Client: The target is the Smr domain-containing protein from Pentapetalae.

Target sequence: MTANMHSDLREEARDHARLRNAYFEQARQAYLIGNKALAKELSAKGQLHNMHMKAAHGKAQESIYRQRNPVTSGHEKMIDLHGLHVSEAIHVLKHELSVLRSTARAAEQRLQVYICVGTGHHTRGSRTLARLPIAVQRYLLEEEGLDFTEPQPGLLRVVIY

Starting minibinder: SVEEAKKIAEERLKILFDAHASYAEYHGDEEDYDLDIKFMEAFDAAPNALFELLDILDELLAQ

Folding the sequences together gives this model.
């Protein structure tokens, strides 16, 4: 697995999104002039590219998460969310926490979990990655009802019971 | 009626296409992935489904 495989998949997804948008605009134009058959064909192409965009992002998400979260035999759980978009990170976190809650309840013991979200410190004018730490903290408190500590910047500690 | 159902489906298609055009004009290059996913989940395959419905309605009207 190369360092550029995620970037290639994300770029492929963005190319599909651009094609999707172009086809839906062409479909709209065809529809407005009354050419329903052409509008239907172009709309189907738009939908197809949306499916390919989601597939490419999904592969990127799986590769990123697996690379950063290898299966270990340890009892402490680390969930590293770097490289994921906010909605991807929340989806993965929800699933992982559901599994850990079931494990903790079956074992009748508390589980300590570390969640790596990074610091959100970026100097190139983009604020997109800065949203992950805030979104994860909000999700933990508001949707999961979980308090957390931050033993160091970008690392959250949660106890699941 | 079949004619009324067809007019409703046609108006819904126009609304969906106009909504996508507005979205794409503002956010067009997937610069905000999370917003794009949210919009496209709501938009999804709705235009394709309405086109298929219109084909059925057109067949009924041709009888």
């Amino acid at each position: 697995m190369t360092a550029n495989m995620h970037s290639d998949l994300r770029e492929e997804a963005r190319d599909h999104a651009r094609l999707r948008n172009a086809y839906f605009e062409q479909a709209r134009q065809a529809y407005l002039i009354g050419n329903k058959a052409l509008a239907k064909e172009l709309s189907a192409k738009g939908q197809l590219h949306n499916m390919h965009m989601k597939a490419a992002h999904g592969k990127a998400q799986e590769s990123i998460y697996r690379q950063r979260n290898p299966v270990t035999s340890g009892h402490e759980k680390m969930i590293d969310l770097h490289g994921l978009h906010v909605s991807e990170a929340i989806h993965v976190l929800k699933h992982e926490l559901s599994v850990l809650r079931s494990t903790a309840r079956a074992a009748e013991q508390r589980l300590q979990v570390y969640i790596c979200v990074g610091t959100g410190h970026h100097t190139r004018g983009s604020r997109t990655l800065a949203r992950l730490p805030i979104a994860v903290q909000r999700y933990l408190l508001e949707e999961e009802g979980l308090d957390f500590t931050e033993p160091q910047p970008g690392l959250l500690r949660v106890v699941i019971y | 009626s079949v004619e009324e159902a067809k007019k409703i489906a046609e108006e819904r298609l126009k609304i969906l296409f106009d909504a996508h055009a507005s979205y794409a004009e503002y956010h067009g290059d997937e610069e905000d992935y999370d917003l794009d996913i949210k919009f496209m989940e709501a938009f999804d395959a709705a235009p394709n489904a309405l086109f298929e419905l219109l084909d059925i309605l057109d067949e009924l009207l041709a009888q």

Consultant: All structures and binding effects here are computed, not measured.

Client: The first candidate is A21V/F43Q/L54I. How does it fare?

Consultant: It is predicted to be severely damaging, so the starting design stays the parent. In that design, binder A21 on helix 1 sits against target R28. On helix 2, F43 rests on target F24, and L54 only grazes target K36. Valine could crowd a snug site and glutamine gives up an aromatic contact, but the candidate has no reliable pose to show which matters.

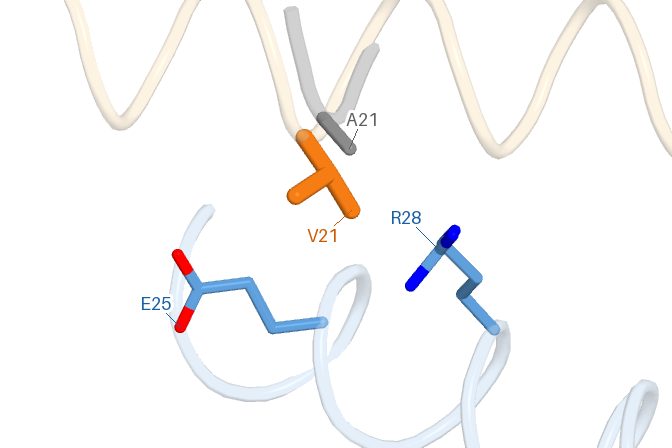
A21V beside target E25 and R28, with the old side chain gray, the new one orange and target residues blue. The close-ups each come from a single predicted structure, whose polar contacts are dashed; a bond that most other predictions lack is treated as absent in the text.

Client: What about L13S/D36S?

Consultant: This pair underperforms badly in silico and cannot be placed on the target with confidence. The parent's L13, on helix 1, lies against target Y31, and its D36, on helix 2, forms a salt bridge with target R20. Serine offers neither leucine's nonpolar surface nor aspartate's charge, so either loss could contribute.

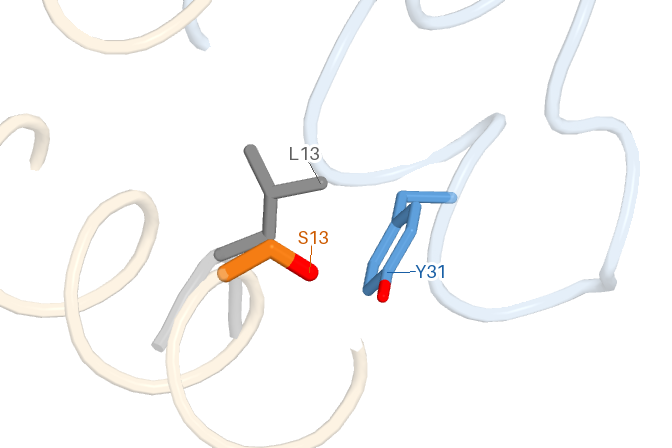
L13S near target Y31, with the variant overlaid on the parent's pose.

Client: And D36S paired differently, as E10K/D36S?

Consultant: Again the prediction is strongly deleterious. Binder position 10 keeps its backbone hydrogen bond to target Y31, whereas S36 hardly reaches target R20. Binder E31 pairs with that arginine instead, and the binder's loop loses contacts with target A17, N21 and H57. D36S is common to two large setbacks, which suggests its salt bridge matters, though it is never tested alone.

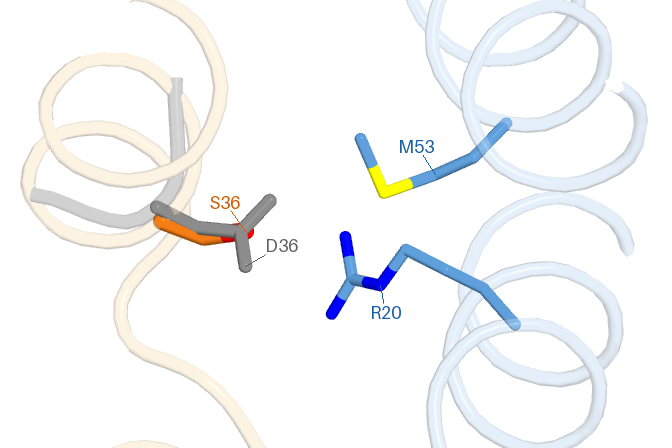
D36S with target R20 and M53.

Client: What does D32P/A45G do?

Consultant: It is predicted to be damaging. Proline in the binder's loop removes the D32 salt bridge to target R131, and loop contacts with target A17 and N21 also disappear. Position 45 only brushes target Q47 either way. The cost may come from the missing charge, a constrained loop, or glycine weakening helix 2.

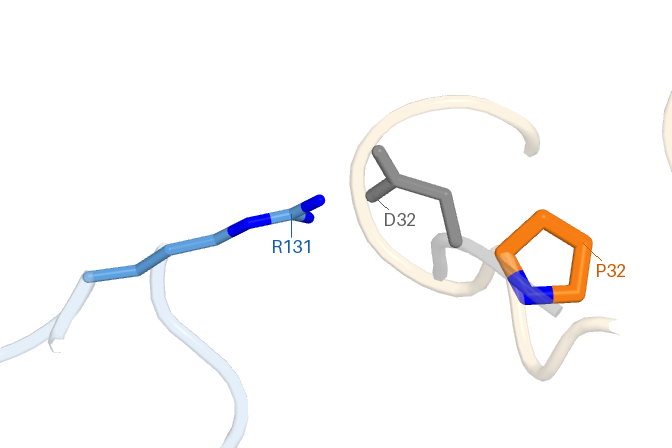
D32P with target R131.

Client: Next is D44E/F51Y/L54E, all on helix 2.

Consultant: The predicted effect is neutral, and the parent stays. Binder E44 reaches target Q47. Y51 keeps most of phenylalanine's packing and adds hydrogen bonds to target S43 and the backbone of A39. E54 hydrogen-bonds to target Y31 and pairs with target K36. Meanwhile, helix 1 loses hydrogen bonds to target Y31 and N21, which may offset the gains. New polar contacts must also repay the cost of shedding water.

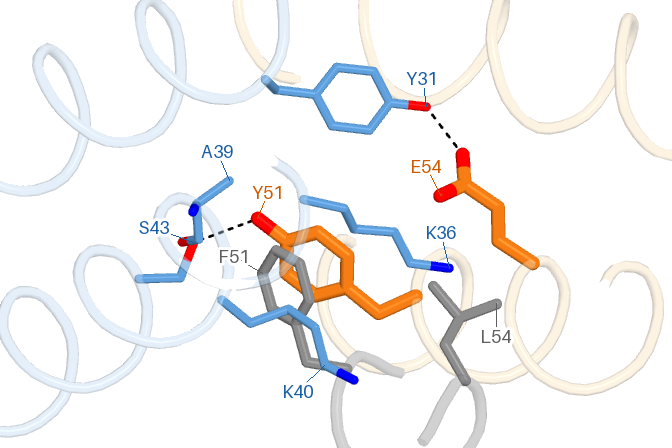
F51Y/L54E among target Y31, K36, A39, K40 and S43.

Client: How about E30H/D32W in the loop?

Consultant: A large deleterious effect is predicted, with no trustworthy pose. In the parent, E30 touches target A17 and hydrogen-bonds to target H57, while D32 pairs with target R131. Both acids give way to rings here. As with D32P, losing the partner for R131 is a plausible cause, but the mutations cannot be separated.

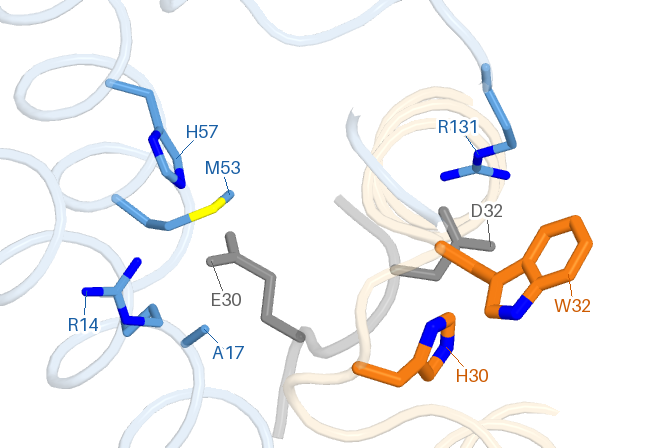
E30H/D32W overlaid on the parent's pose, near target R14, A17, M53, H57 and R131.

Client: What happens with M40W/L54W?

Consultant: It underperforms the parent in silico. Binder W40 keeps methionine's contacts with target R20 and N50 and adds F24, while W54 leans on target K36. Elsewhere, binder F17 leaves target S43, H20 loses its hydrogen bond to target N21, and E30 leaves target A17. The bulky rings may nudge the binder out of position.

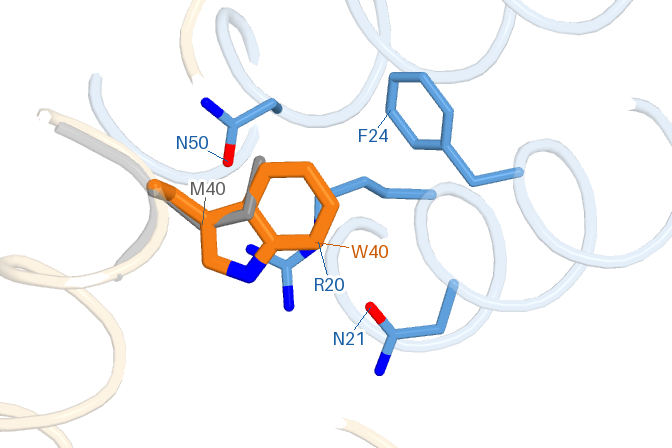
M40W with target R20, N21, F24 and N50.

Client: And E30L/D34F/F51D?

Consultant: That is predicted to be highly damaging, and no dependable pose emerges. Binder D34, early in helix 2, normally hydrogen-bonds to the backbone of target V86 and S87 and pairs with target R131, none of which a phenylalanine side chain can do. F51D puts a small acid where a ring lay against target Y31, K36, A39, K40 and S43. E30L also removes the group bonding to target H57, so the blame stays unassigned.

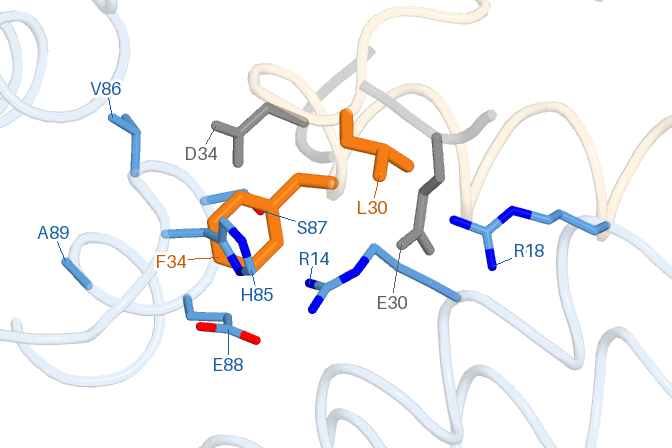
D34F/E30L overlaid on the parent's pose, near target R14, R18 and H85 through A89.

Client: What do you make of I37E/K38E?

Consultant: The pair is predicted to be tolerated, without a gain, and is not kept. On helix 2, position 37 trades a glancing contact with target M53 for a hydrogen bond to target S87. Position 38 stays clear of the target with either charge.

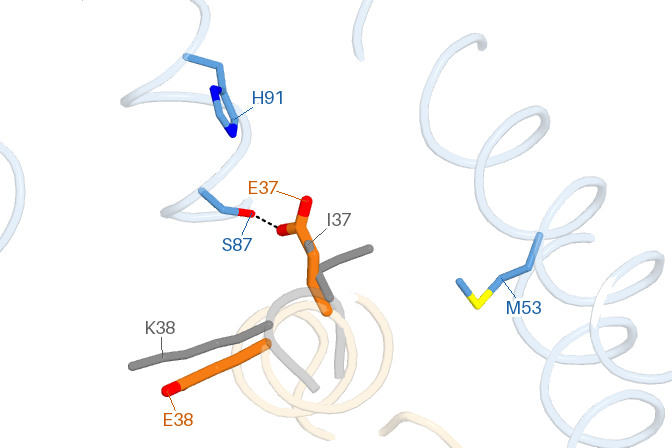
I37E/K38E with target M53, S87 and H91.

Client: How does E30D/L54I compare?

Consultant: It comes out level with the parent in silico and is set aside. The shorter D30 loses target A17 and H57, and I54 has no lasting contact. So binder E30's contacts look dispensable, and L54I seems an unlikely explanation for the first candidate's result.

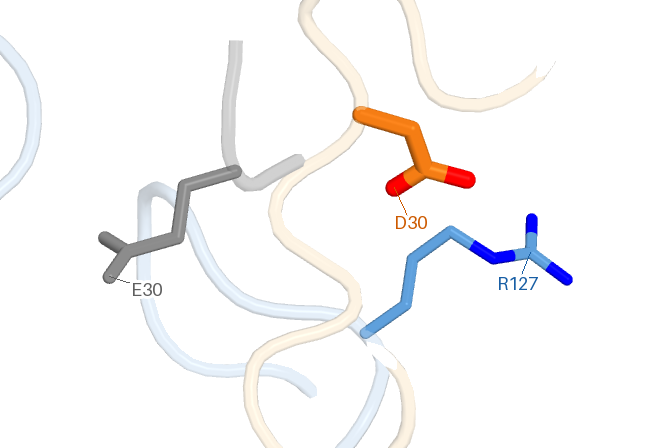
E30D near target R127, with the parent overlaid on the new pose.

Client: Now I37Q/P47S.

Consultant: This is predicted to be beneficial and becomes the parent. Where isoleucine only skimmed target M53, binder Q37 lies against M53 and K54 and hydrogen-bonds to target N50. Position 47 remains marginal to the interface, but removing proline may relax helix 2. Binder K14, M40 and D44 gain contacts with target Y31, F24 and Q47 respectively, while hydrogen bonds to target N21 are lost. Either mutation could be responsible.

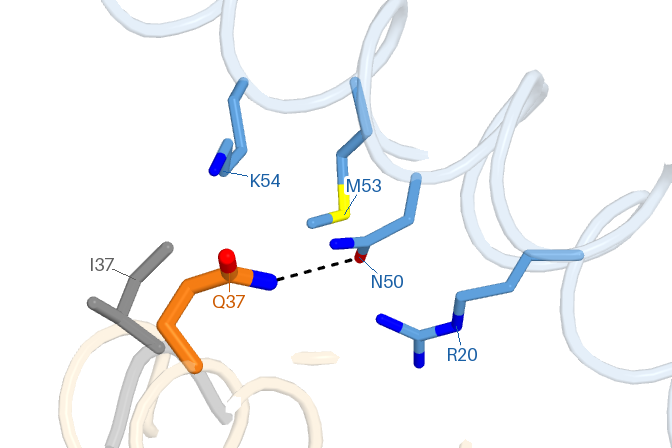
I37Q with target R20, N50, M53 and K54.

Client: From that parent, what about H20R/Q37L?

Consultant: The prediction is neutral, so neither is carried forward. On helix 1, the new arginine keeps contact with target F24 and hydrogen-bonds to target N21, but approaches the like charge of target R20. Binder L37 retains only target K54, and binder D29 gains a salt bridge to target R18. These may balance out, but the hydrogen bond from Q37 does not appear essential.

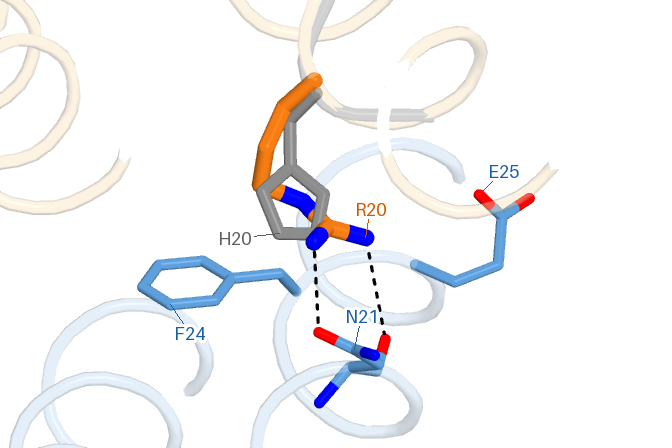
H20R with target N21, F24 and E25.

Client: And Y26K/L35E/M40Q?

Consultant: It outperforms the parent in silico and takes its place. Binder L35 had no stable contact, but E35 on helix 2 forms a salt bridge with target R131. Q40 stays against target R20 while giving up F24, and position 26 on helix 1 remains off the interface. Binder D29 and E41 also pair with target R18 and K54. Better charge matching is a reasonable explanation, though no mutation is isolated.

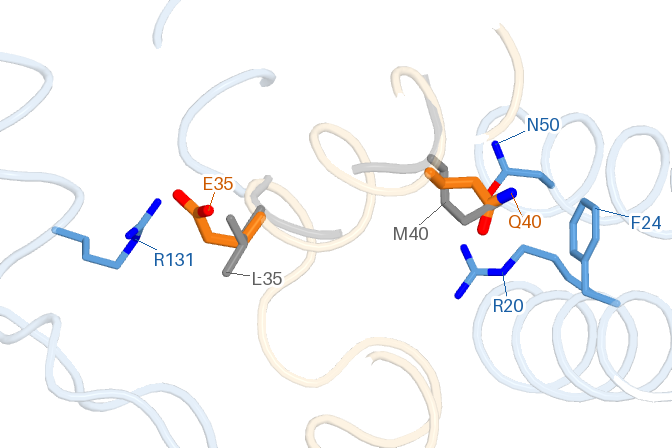
M40Q/L35E with target R20, F24, N50 and R131.

Client: What does Q40M/D44T/S47L do?

Consultant: It is predicted to be tolerated, and the parent is unchanged. Binder M40 regains target F24, T44 keeps target Q47, and L47 makes only faint contacts. Binder E41 loses target K54, and target K36 exchanges binder F51 and L54 for a salt bridge with E10. Restoring methionine at no evident cost suggests M40Q was not the main source of the previous gain.

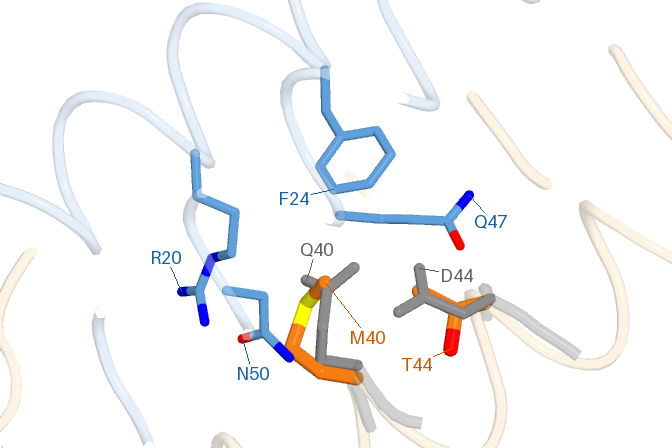
Q40M/D44T with target R20, F24, Q47 and N50.

Client: How about E31D/D34E/Q40M?

Consultant: No real change is predicted, so the parent holds. Binder E34 preserves aspartate's hydrogen bonds to target V86 and S87 and also touches H85, so the site appears to accept either acid. Loop position 31 shifts its weak contact from target R124 to R127. Binder M40 again reaches target F24, and the salt bridge to target K54 is again lost.

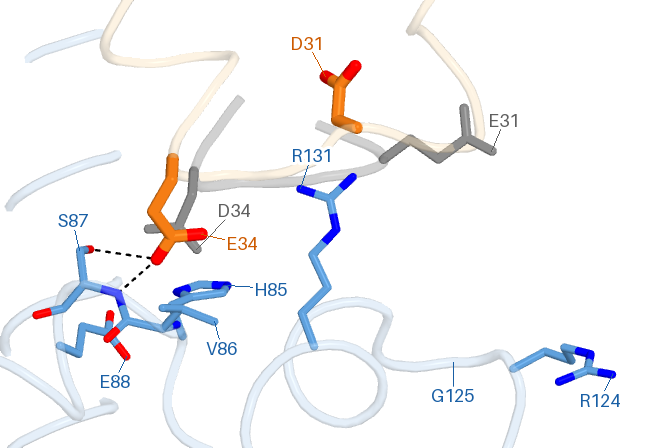
D34E/E31D with target H85 through E88, R124, G125 and R131.

Client: What is the outcome for D29A/E31G/D44I?

Consultant: Its predicted effect is neutral, and it is not adopted. In the binder's loop, A29 loses the salt bridge to target R18 but touches R18 and A17, while G31 drops a slight contact with target R124. Binder I44 extends from target Q47 to F24 and N50. That packing might compensate for the lost charges, or they may matter little.

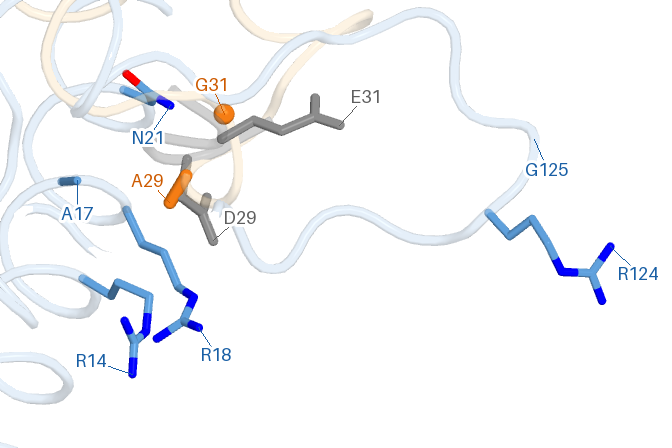
D29A/E31G with target R14, A17, R18, N21, R124 and G125.

Client: And R12E/E31G?

Consultant: These are predicted to be tolerated, with no reason to keep them. Binder position 12, on helix 1, does not engage the target with either charge. G31 again gives up only the fleeting touch on target R124, so this loop side chain seems to contribute little.

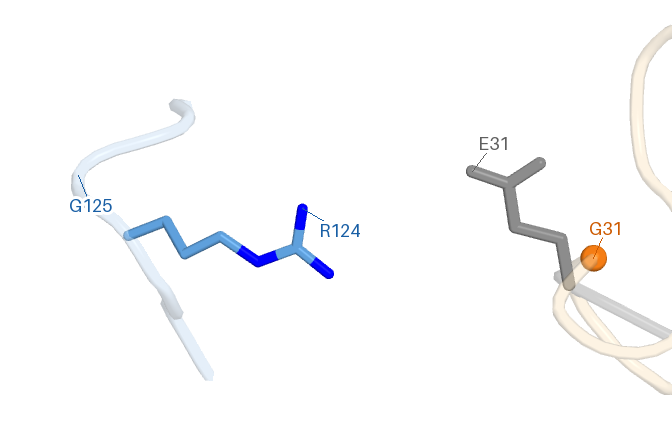
E31G with target R124 and G125.

Client: What about E31L/N48D/D55E?

Consultant: It matches the parent in silico and does not replace it. Binder L31 finds no lasting partner. On helix 2, D48 keeps the hydrogen bond to target Q47 and E55 keeps the salt bridge to target K40, as suits such conservative changes. Target K36 again swaps binder F51 and L54 for E10.

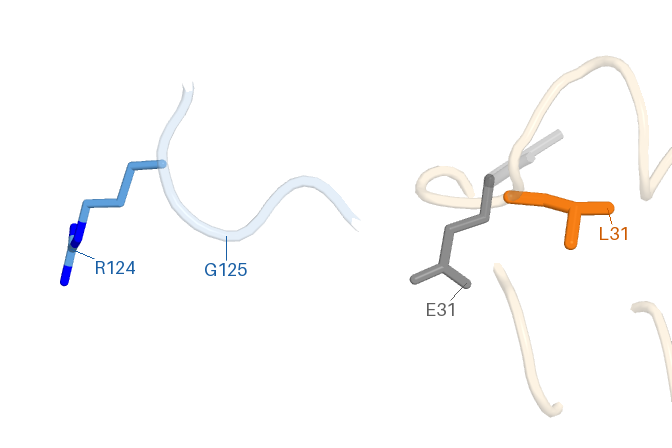
E31L with target R124 and G125.

Client: And D44I/E52A?

Consultant: The result is predicted to be neutral, leaving the parent in place. Binder I44 again adds target F24 and N50 to its contact with Q47, and position 52 is off the interface before and after. With no other interface residue mutated, the extra nonpolar contact seems to bring no net benefit.

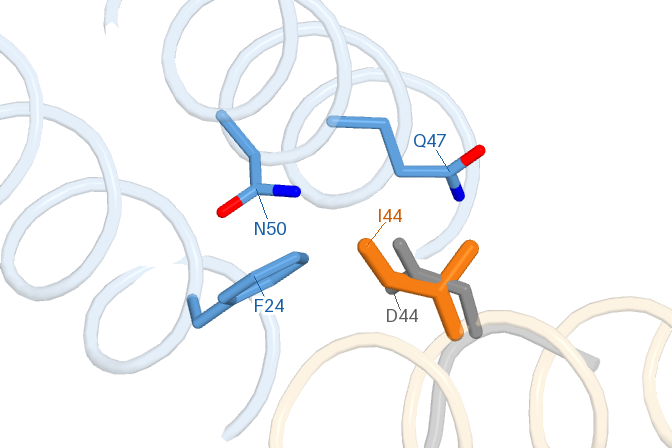
D44I with target F24, Q47 and N50.

Client: Which design is best overall?

Consultant: The one carrying Y26K/L35E/I37Q/M40Q/P47S. It outperforms the starting design in silico and has a confidently predicted interface.

Final sequence: SVEEAKKIAEERLKILFDAHASYAEKHGDEEDYDEDQKFQEAFDAASNALFELLDILDELLAQ

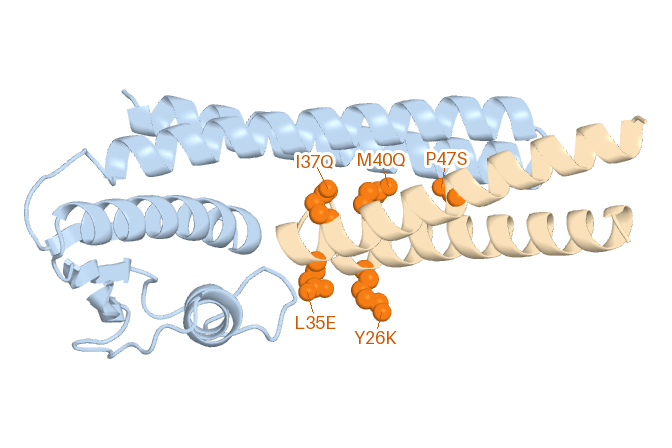
The final complex, with the target pale blue, the binder pale orange and side chains that differ from the start as orange spheres.

Client: So what does this target want from a binder?

Consultant: The predictions favor nonpolar packing along the target's helices, combined with acids facing its arginines and lysines. Binder L13 and F17 cover target Y31, small A21 fits against target R28, F43 meets target F24, and an aromatic ring at 51 lies by target A39 and K40. Binder Y33, never varied, sits against target M53, H57 and H85.

The acids that seem most important are binder D32 for target R131, D36 for target R20, and aspartate or glutamate at 34 for target V86 and S87. Binder D18, D55 and D58 pair with target R28, K40 and K36. The predicted gains come with a further acid at 35 facing target R131, glutamine at 37, and removal of the proline at 47.

The predictions argue against removing the acids at binder positions 32, 34 and 36, making 13, 43 or 51 smaller and polar, or placing tryptophans at both 40 and 54. Those cautions all rest on combined mutations. Binder positions 12, 31, 38, 44 and 52 look permissive, and adding contacts does not by itself improve predicted binding.